The surface this binder covers, on a DUF2958 family protein from Dyadobacter, spans several strands and the loops and helices beside them, mixing acidic side chains with aromatic and aliphatic ones. The binder is an 88-residue minibinder of three helices. All structures and effects on binding described here come from computer prediction, not from experiment.

Target sequence: MSRLLTPAEQALLEENGMRTDQGNEIDPPPVVKLFAVNGVATWLLTELSPFYPGMAFGLADLNDGKPELDNVFMPELETVQFDDDGGFIVEKDEDFKPEYPLSVFTEAAIMCGKITEDPEQLALAQRRLESRAP

Starting binder: MDPESKEIVRRMAALRDRRRAWRERNREAPAEAPLEELYAIRDAKRAIVREHAEKVKELFAARREATGPLGGGGLEEFFEALEREAAR

This is the structural model for those sequences.
């Protein structure tokens, strides 16, 4: 049972991962947004692997100017750590309501050097992706 | 490090280099960067993990036990760290 994911979120992430593993090209919106409580990292996830438990996929921003699509291990994100600053390391943004697919968030993040939810930057990213579509 | 782990590290390093080359080719026009290459790299990383699932689980568990939680880095960062340690 995941600390960060509801059963509904886990099911959708698994469905997306299954479709991708079967060779379907999908571009879903992020299912969840996770962030480090100390503010240094953000993840927008769309998939869970059907063959490696806990392996998720999405857009990761580790505050290094190089946001990247990569696989991440949910157990690493779900590990509760109590340090001397007294907190969980990763939480879910319960107010996250994406209006764009992951590709648009990724384009915007590459343009900006970080994950952004700025509507102007997301709309620009969408237009640039549409201008390059065949 | 055992031969299987060395092979995984070599393959993951090649994908990291492929991703870095992609970013470098698109550095001056990042908004025009073709995302298909990133998805191809994702699929290749997943294939490596599928082929070597038990060893990858072993490597991840061992590093987490030795160093504690690894943070939110992905497969690329994890295997890059293993590559650096193997080079010592």
């Amino acid at each position: 049972m995941s600390r960060l994911l509801t059963p509904a979120e886990q099911a959708l992430l698994e469905e997306n991962g299954m479709r991708t593993d079967q060779g379907n090209e999908i571009d879903p919106p992020p299912v969840v947004k996770l962030f480090a409580v100390n503010g240094v990292a953000t993840w927008l996830l769309t998939e869970l692997s059907p063959f490696y438990p806990g392996m998720a996929f999405g857009l990761a921003d580790l505050n290094d100017g190089k946001p990247e699509l990569d696989n991440v291990f949910m157990p690493e994100l779900e590990t509760v750590q109590f340090d001397d600053d007294g907190g969980f390391i990763v939480e879910k943004d319960e107010d996250f309501k994406p209006e764009y697919p992951l590709s648009v968030f990724t384009e915007a993040a590459i343009m900006c050097g970080k994950i952004t939810e700025d509507p102007e930057q997301l709309a620009l990213a969408q237009r640039r992706l549409e201008s390059r579509a065949p | 490090m055992d031969p299987e782990s060395k092979e995984i590290v070599r393959r993951m390093a090649a994908l990291r280099d492929r991703r870095r080359a992609w970013r470098e080719r698109n550095r001056e026009a990042p908004a025009e960067a073709p995302l298909e290459e990133l998805y191809a790299i994702r699929d290749a990383k997943r294939a490596i993990v599928r082929e070597h699932a038990e060893k990858v689980k072993e490597l991840f568990a061992a590093r987490r036990e030795a160093t504690g939680p690894l943070g939110g880095g992905g497969l690329e960062e994890f295997f890059e760290a293993l590559e650096r340690e193997a080079a010592r």

The binder's second helix makes most of the starting contacts, joined by the first helix, the connecting loops and the start of the third. Each mutant is built from, and compared with, the best design so far, called the incumbent. Swaps are always in the binder.

## Mutant 1: E77K

With E77K, the design is an essentially unchanged predicted binder. In the third helix, binder Glu77 only grazes target Leu62, whereas lysine rests against it. Elsewhere, binder Ala31 leaves target Met111 and binder Arg64 loses its hydrogen bond to target Thr79. Gains and losses may cancel, and the starting design remains the incumbent.

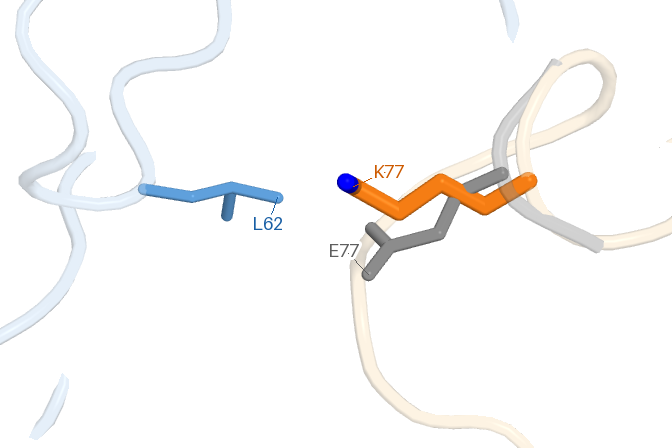
E77K beside target Leu62, with the old side chain in gray, the new one in orange and target residues in blue. Each close-up shows one of several predicted models, with close polar atoms joined by dashes; the text goes by what most predictions agree on, which may be fewer bonds.

## Mutant 2: E76A

E76A gives a poorer predicted binder. Binder Glu76, in the third helix, lies near the like-charged target Glu68 and hydrogen-bonds through its backbone to target Asp70. Removing the charge might seem helpful, yet the alanine mutant cannot be placed reliably on the target. The old contacts do not explain why, and the swap is dropped.

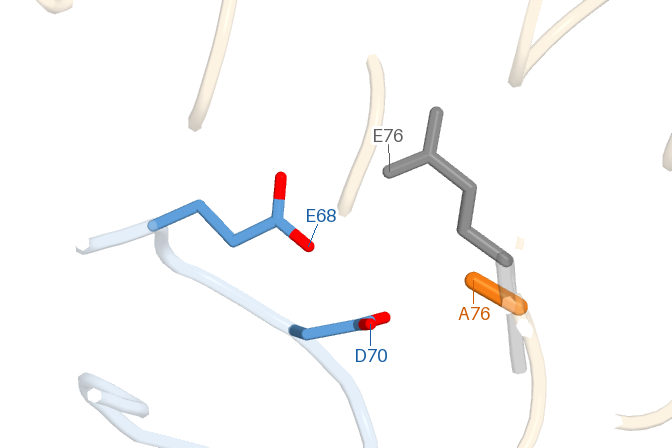
E76A with target Glu68 and Asp70.

## Mutant 3: A33G and F60M

Together, A33G and F60M make a better predicted binder. In the first connecting loop, glycine gives up the backbone hydrogen bond from binder Ala33 to target Arg132, and binder Ala31 leaves target Met111. In the second helix, binder Phe60 only brushed target Phe73, but methionine packs against both Phe73 and Tyr52 of the target. A flexible side chain may fit these rings more easily, though neither swap is tested alone. Both pass into the new incumbent.

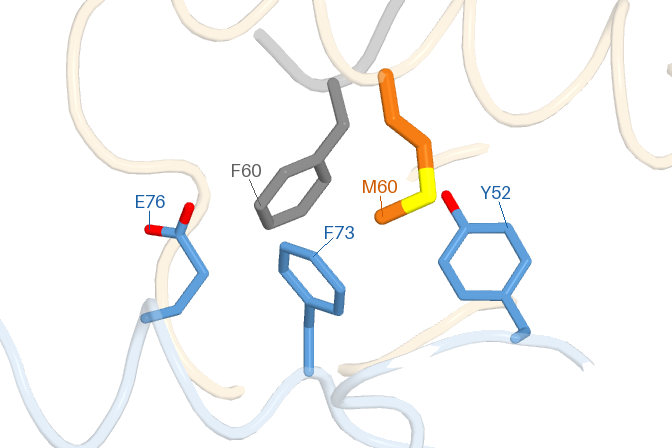
F60M with target Tyr52, Phe73 and Glu76.

## Mutant 4: E76K

The E76K mutant is a far poorer predicted binder. Binder Glu76 sits near target Glu68 and Asp70, so a positive charge looks like a natural partner. Instead, no dependable binding position emerges, and charge matching alone evidently fails to describe this site. The incumbent stays.

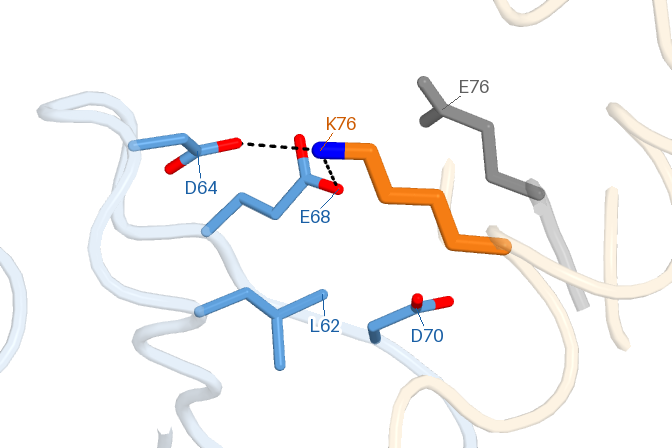
E76K with target Leu62, Asp64, Glu68 and Asp70.

## Mutant 5: R50Q

R50Q yields a poorer predicted binder. From the second helix, binder Arg50 forms a salt bridge with target Asp21 and leans on target Phe51. Glutamine keeps the packing but has no charge for the bridge, which is the likely cost. Arginine is retained.

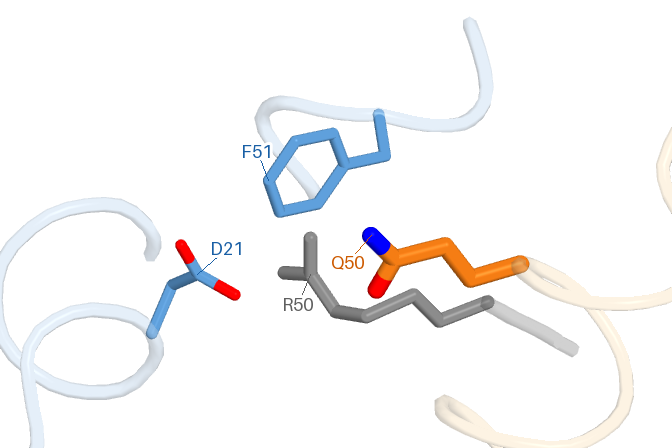
R50Q with target Asp21 and Phe51.

## Mutant 6: L70E

With L70E, the design is a much poorer predicted binder. Binder Leu70, in the loop before the third helix, packs against target Glu76 and hydrogen-bonds to it through the backbone. The mutant's placement is uncertain, plausibly because it sets one acid against another. Leucine stays.

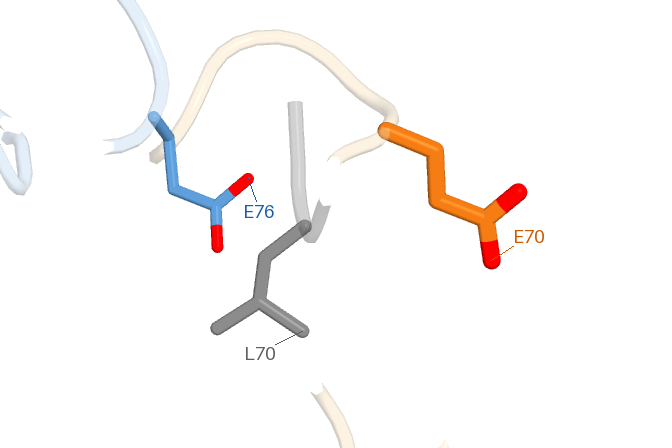
L70E beside target Glu76.

## Mutant 7: E76I

E76I produces a far poorer predicted binder. Replacing binder Glu76 removes its charge from near target Glu68 and Asp70, but leaves no trustworthy model of the complex. A nonpolar, beta-branched side chain may suit neither this polar spot nor the helix. The incumbent is unchanged.

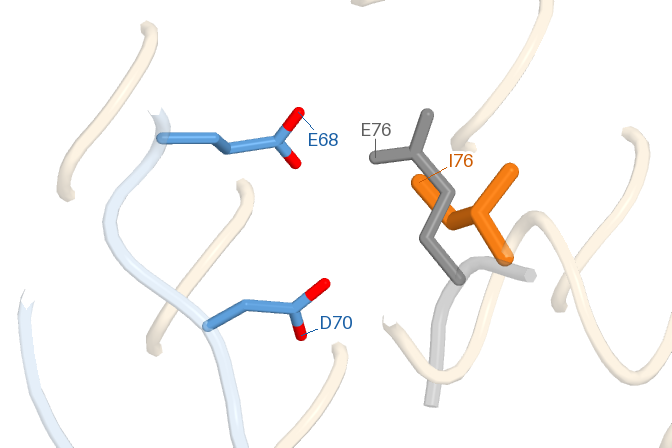
E76I with target Glu68 and Asp70.

## Mutant 8: R64F and G72S

The mutant carrying R64F and G72S is a poorer predicted binder. Binder Arg64, in the second helix, had a salt bridge with target Glu76 and a hydrogen bond to target Thr79; phenylalanine merely skims Thr79. In the loop, serine loses the backbone hydrogen bond from binder Gly72 to target Trp43 and only grazes target Trp43, Leu62 and Leu77. Binder Gly71 also loses its backbone bond to target Glu76. Either swap could be responsible, and neither is kept.

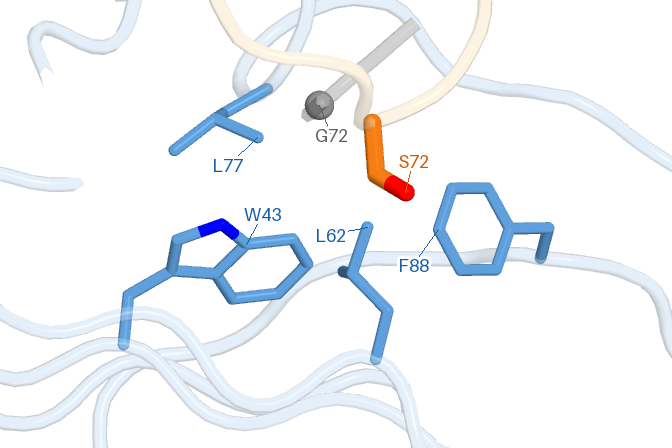
G72S with target Trp43, Leu62, Leu77 and Phe88.

## Mutant 9: R50F and L70F

R50F with L70F makes a much poorer predicted binder, with no reliable arrangement on the target. Phenylalanine cannot replace the salt bridge from binder Arg50 to target Asp21, and a ring may be awkward where binder Leu70 meets target Glu76. Their shares cannot be separated, and both are discarded.

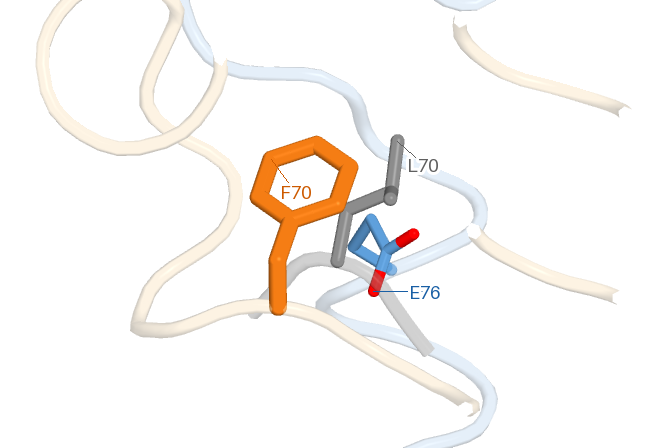
L70F beside target Glu76.

## Mutant 10: L75I

L75I gives a far poorer predicted binder. In the third helix, binder Leu75 packs against target Met55 and Asn71, while its backbone hydrogen-bonds to target Asp70 and Asn71. With isoleucine, the binder finds no convincing position. Branching closer to the backbone may disturb those bonds, so even an isomer is not a safe substitute. Leucine is retained.

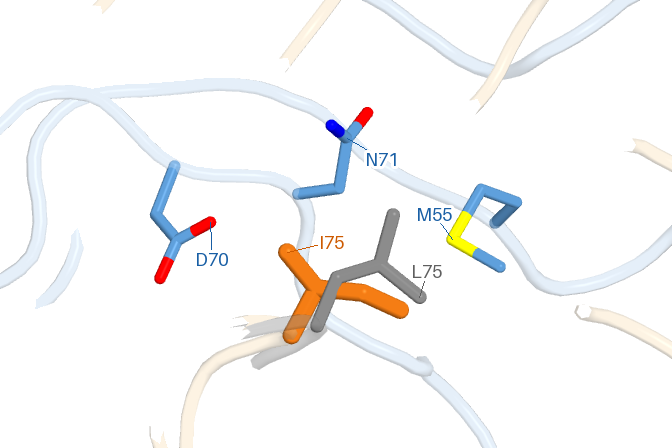
L75I with target Met55, Asp70 and Asn71.

## Mutant 11: G72W

G72W makes a better predicted binder. Binder Gly72 offered only a backbone hydrogen bond to target Trp43. Tryptophan reaches from the loop to target Ala36, Ala41, Trp43, Leu77, Phe88 and Val90, and hydrogen-bonds to the backbone of target Glu76. Binder Val49 also gains packing on target Met55. Filling this hydrophobic pocket probably outweighs the loss of a backbone bond from binder Leu75 to target Asp70. This mutant becomes the incumbent.

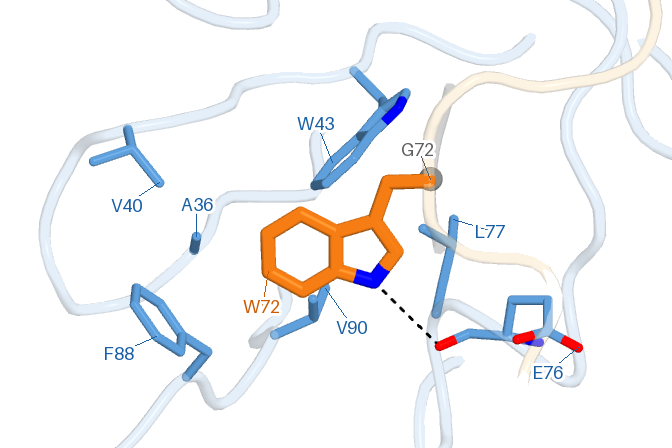
G72W among target Ala36, Val40, Trp43, Glu76, Leu77, Phe88 and Val90.

## Mutant 12: P69K and E76F

Combining P69K and E76F yields a poorer predicted binder. Like the proline it replaces, the loop's Lys69 touches the target only lightly. Binder Phe76 loses the backbone hydrogen bond to target Asp70, and neighboring Leu75 loses its backbone pairing with target Asn71. New bonds from binder Arg19 to target Leu69 and Asp70, and from binder Lys45 to target Asn71, apparently do not compensate. Neither swap is carried forward.

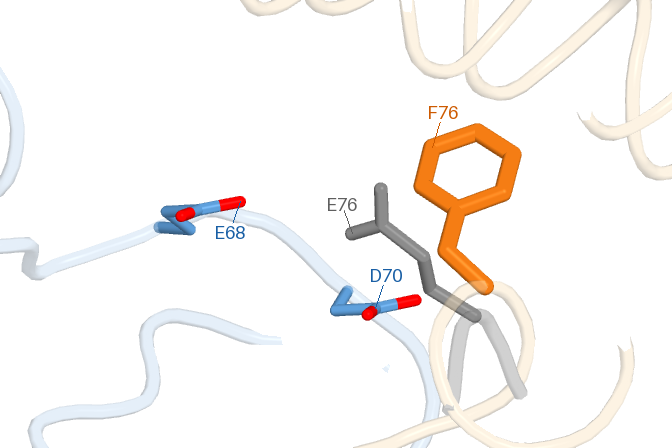
E76F with target Glu68 and Asp70.

## Mutant 13: R19E and E76K

R19E plus E76K is a far poorer predicted binder. In the first helix, binder Arg19 formed a salt bridge with target Glu68; glutamate now faces a like charge. Binder Lys76 takes over the bridge, but binder Trp72 shifts, meeting target Val40 and Val80 while leaving target Leu77 and the Glu76 backbone. Relocating the bridge does not seem to preserve the fit, although the lysine also fared badly alone. The incumbent stands.

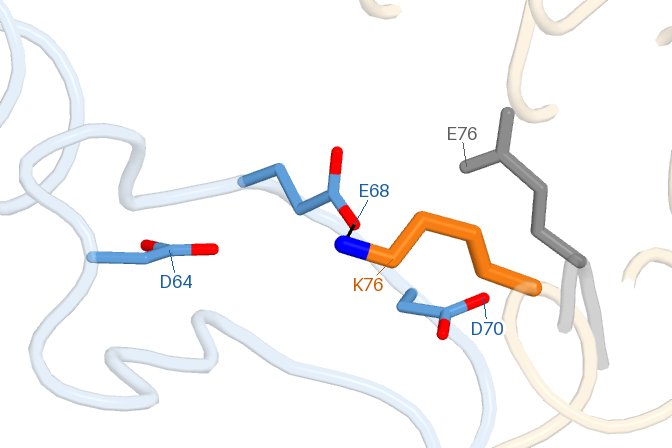
E76K with target Asp64, Glu68 and Asp70.

## Mutant 14: R50P and L70R

With R50P and L70R, the design is a poorer predicted binder. Binder Pro50 still touches target Phe51, but loses the bridge to target Asp21 and may strain the helix. Binder Arg70 keeps the backbone bond to target Glu76, yet loses the packing and forms no salt bridge. Elsewhere, binder Lys45 gains polar contacts, while binder Trp22, Tyr39 and Arg42 lose contacts with target Ile110, Leu69 and Glu47, respectively. Both swaps are dropped.

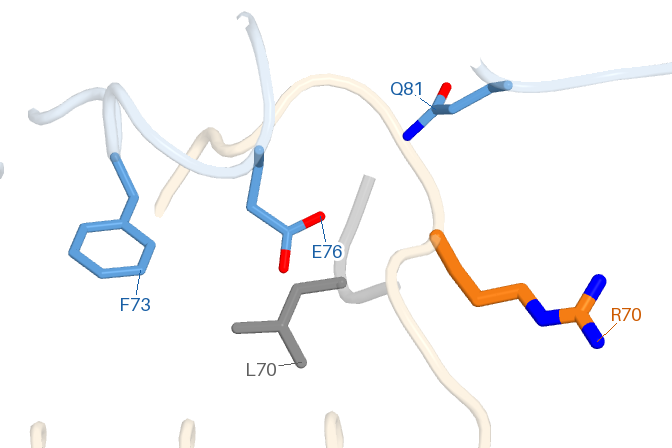
L70R with target Phe73, Glu76 and Gln81.

## Mutant 15: E76Q

The E76Q mutant is about as good a predicted binder as the incumbent, which stays. Glutamine keeps the backbone hydrogen bond to target Asp70 and removes the like charge near target Glu68 and Asp70. Alongside the alanine, lysine and isoleucine results, this suggests that glutamate's shape and polarity matter more than its negative charge.

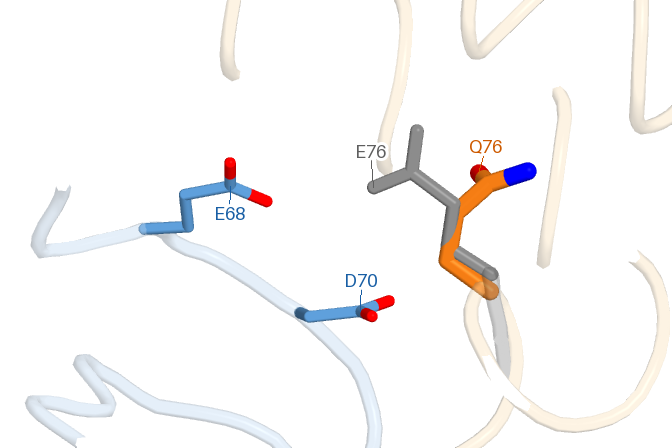
E76Q with target Glu68 and Asp70.

## Mutant 16: R19Y and R64H

R19Y and R64H together give a much poorer predicted binder, whose position on the target is unresolved. Binder Arg19 and Arg64 bridged to target Glu68 and Glu76, respectively. Neutral tyrosine and the shorter, mostly uncharged histidine are unlikely to replace those bridges, though which matters more is unknown. Both arginines remain.

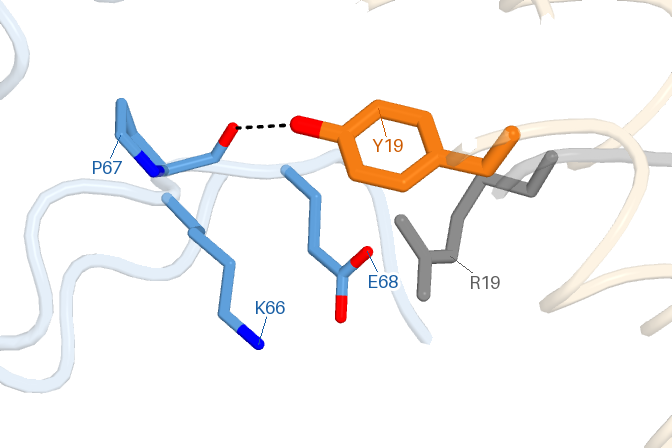
R19Y with target Lys66, Pro67 and Glu68.

## Mutant 17: V49L

V49L makes a far better predicted binder. In the second helix, binder Val49 packed against target Tyr52 and Met55, whereas the longer leucine meets target Phe51 and Tyr52. Nearby, binder Arg46 moves its salt bridge from target Glu47 to Asp21 and gains packing on target Phe51. A closer fit against the aromatic pair, with this rearrangement, probably explains the gain; leucine also suits helices better than valine. The mutant takes over as incumbent.

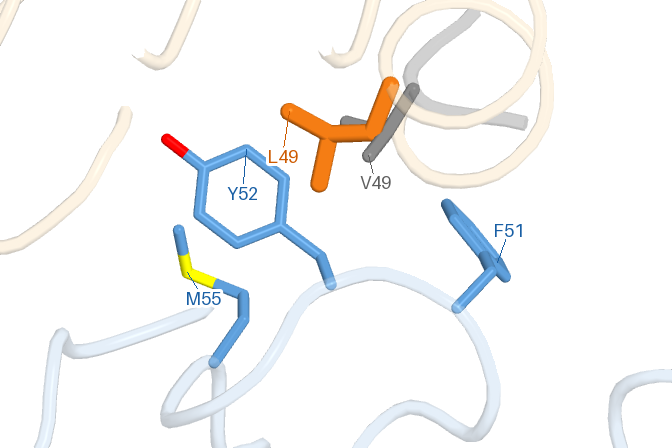
V49L with target Phe51, Tyr52 and Met55.

## Mutant 18: R50E and W72R

The pairing of R50E and W72R is a far poorer predicted binder, and no credible complex emerges. Binder Glu50 would face target Asp21 with a like charge in place of a salt bridge, and binder Arg72 would bring a charge to the hydrophobic pocket that tryptophan filled. Either could do the damage, and neither is kept.

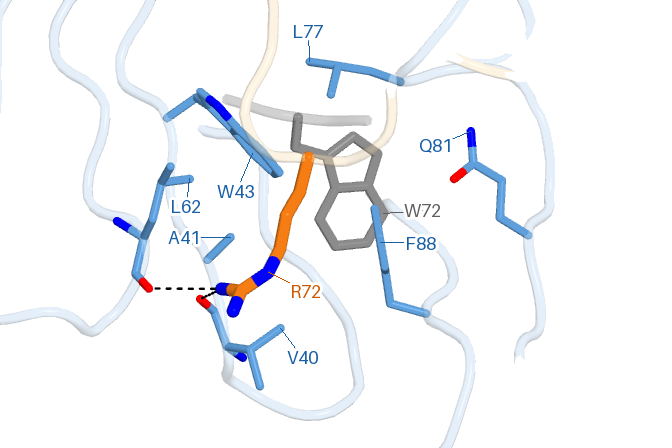
W72R with target Val40, Ala41, Trp43, Leu62, Leu77, Gln81 and Phe88.

## The resulting design

The best design overall is mutant 17, carrying A33G, V49L, F60M and G72W. It is a far better predicted binder than the start, with a confidently modelled interface.

Final binder: MDPESKEIVRRMAALRDRRRAWRERNREAPAEGPLEELYAIRDAKRAILREHAEKVKELMAARREATGPLGWGGLEEFFEALEREAAR

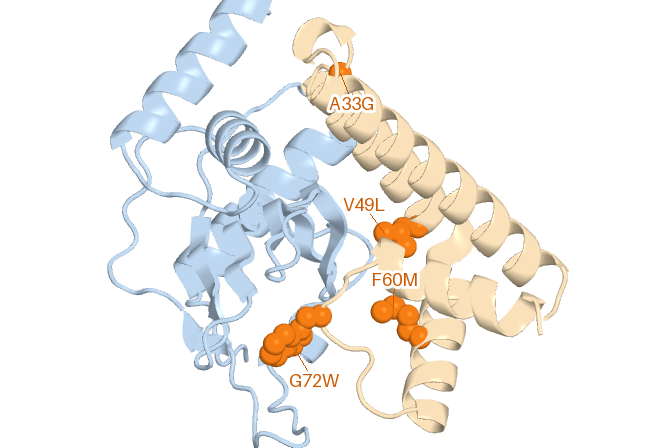
The final complex, with the target in pale blue, the binder in pale orange and the side chains that differ from the start as orange spheres.

## What this target wants

The predictions favor well-fitted nonpolar side chains at two sites. Binder Trp72 fills the pocket around target Trp43, Leu77 and Phe88, and binder Leu49 meets target Phe51 and Tyr52. Binder Met60 adds packing on target Tyr52 and Phe73, although its benefit is not separated from that of Gly33.

They also favor positive charges facing the target's acids. The clearest case is binder Arg50 with target Asp21, which binder Arg46 also engages. Binder Arg19 and Arg64, facing target Glu68 and Glu76, look worth keeping, but are changed only in paired swaps. Binder Arg42 and Lys45 bridge to target Glu47 and Asp70 and are never varied.

Around the start of the binder's third helix, where backbone hydrogen bonds meet the target, the predictions favor leucine at 70 and 75 and glutamate or glutamine at 76, while 77 tolerates lysine. They argue against an acid at binder position 70, isoleucine at 75, alanine, isoleucine or lysine at 76, and giving up the positive charge at 50.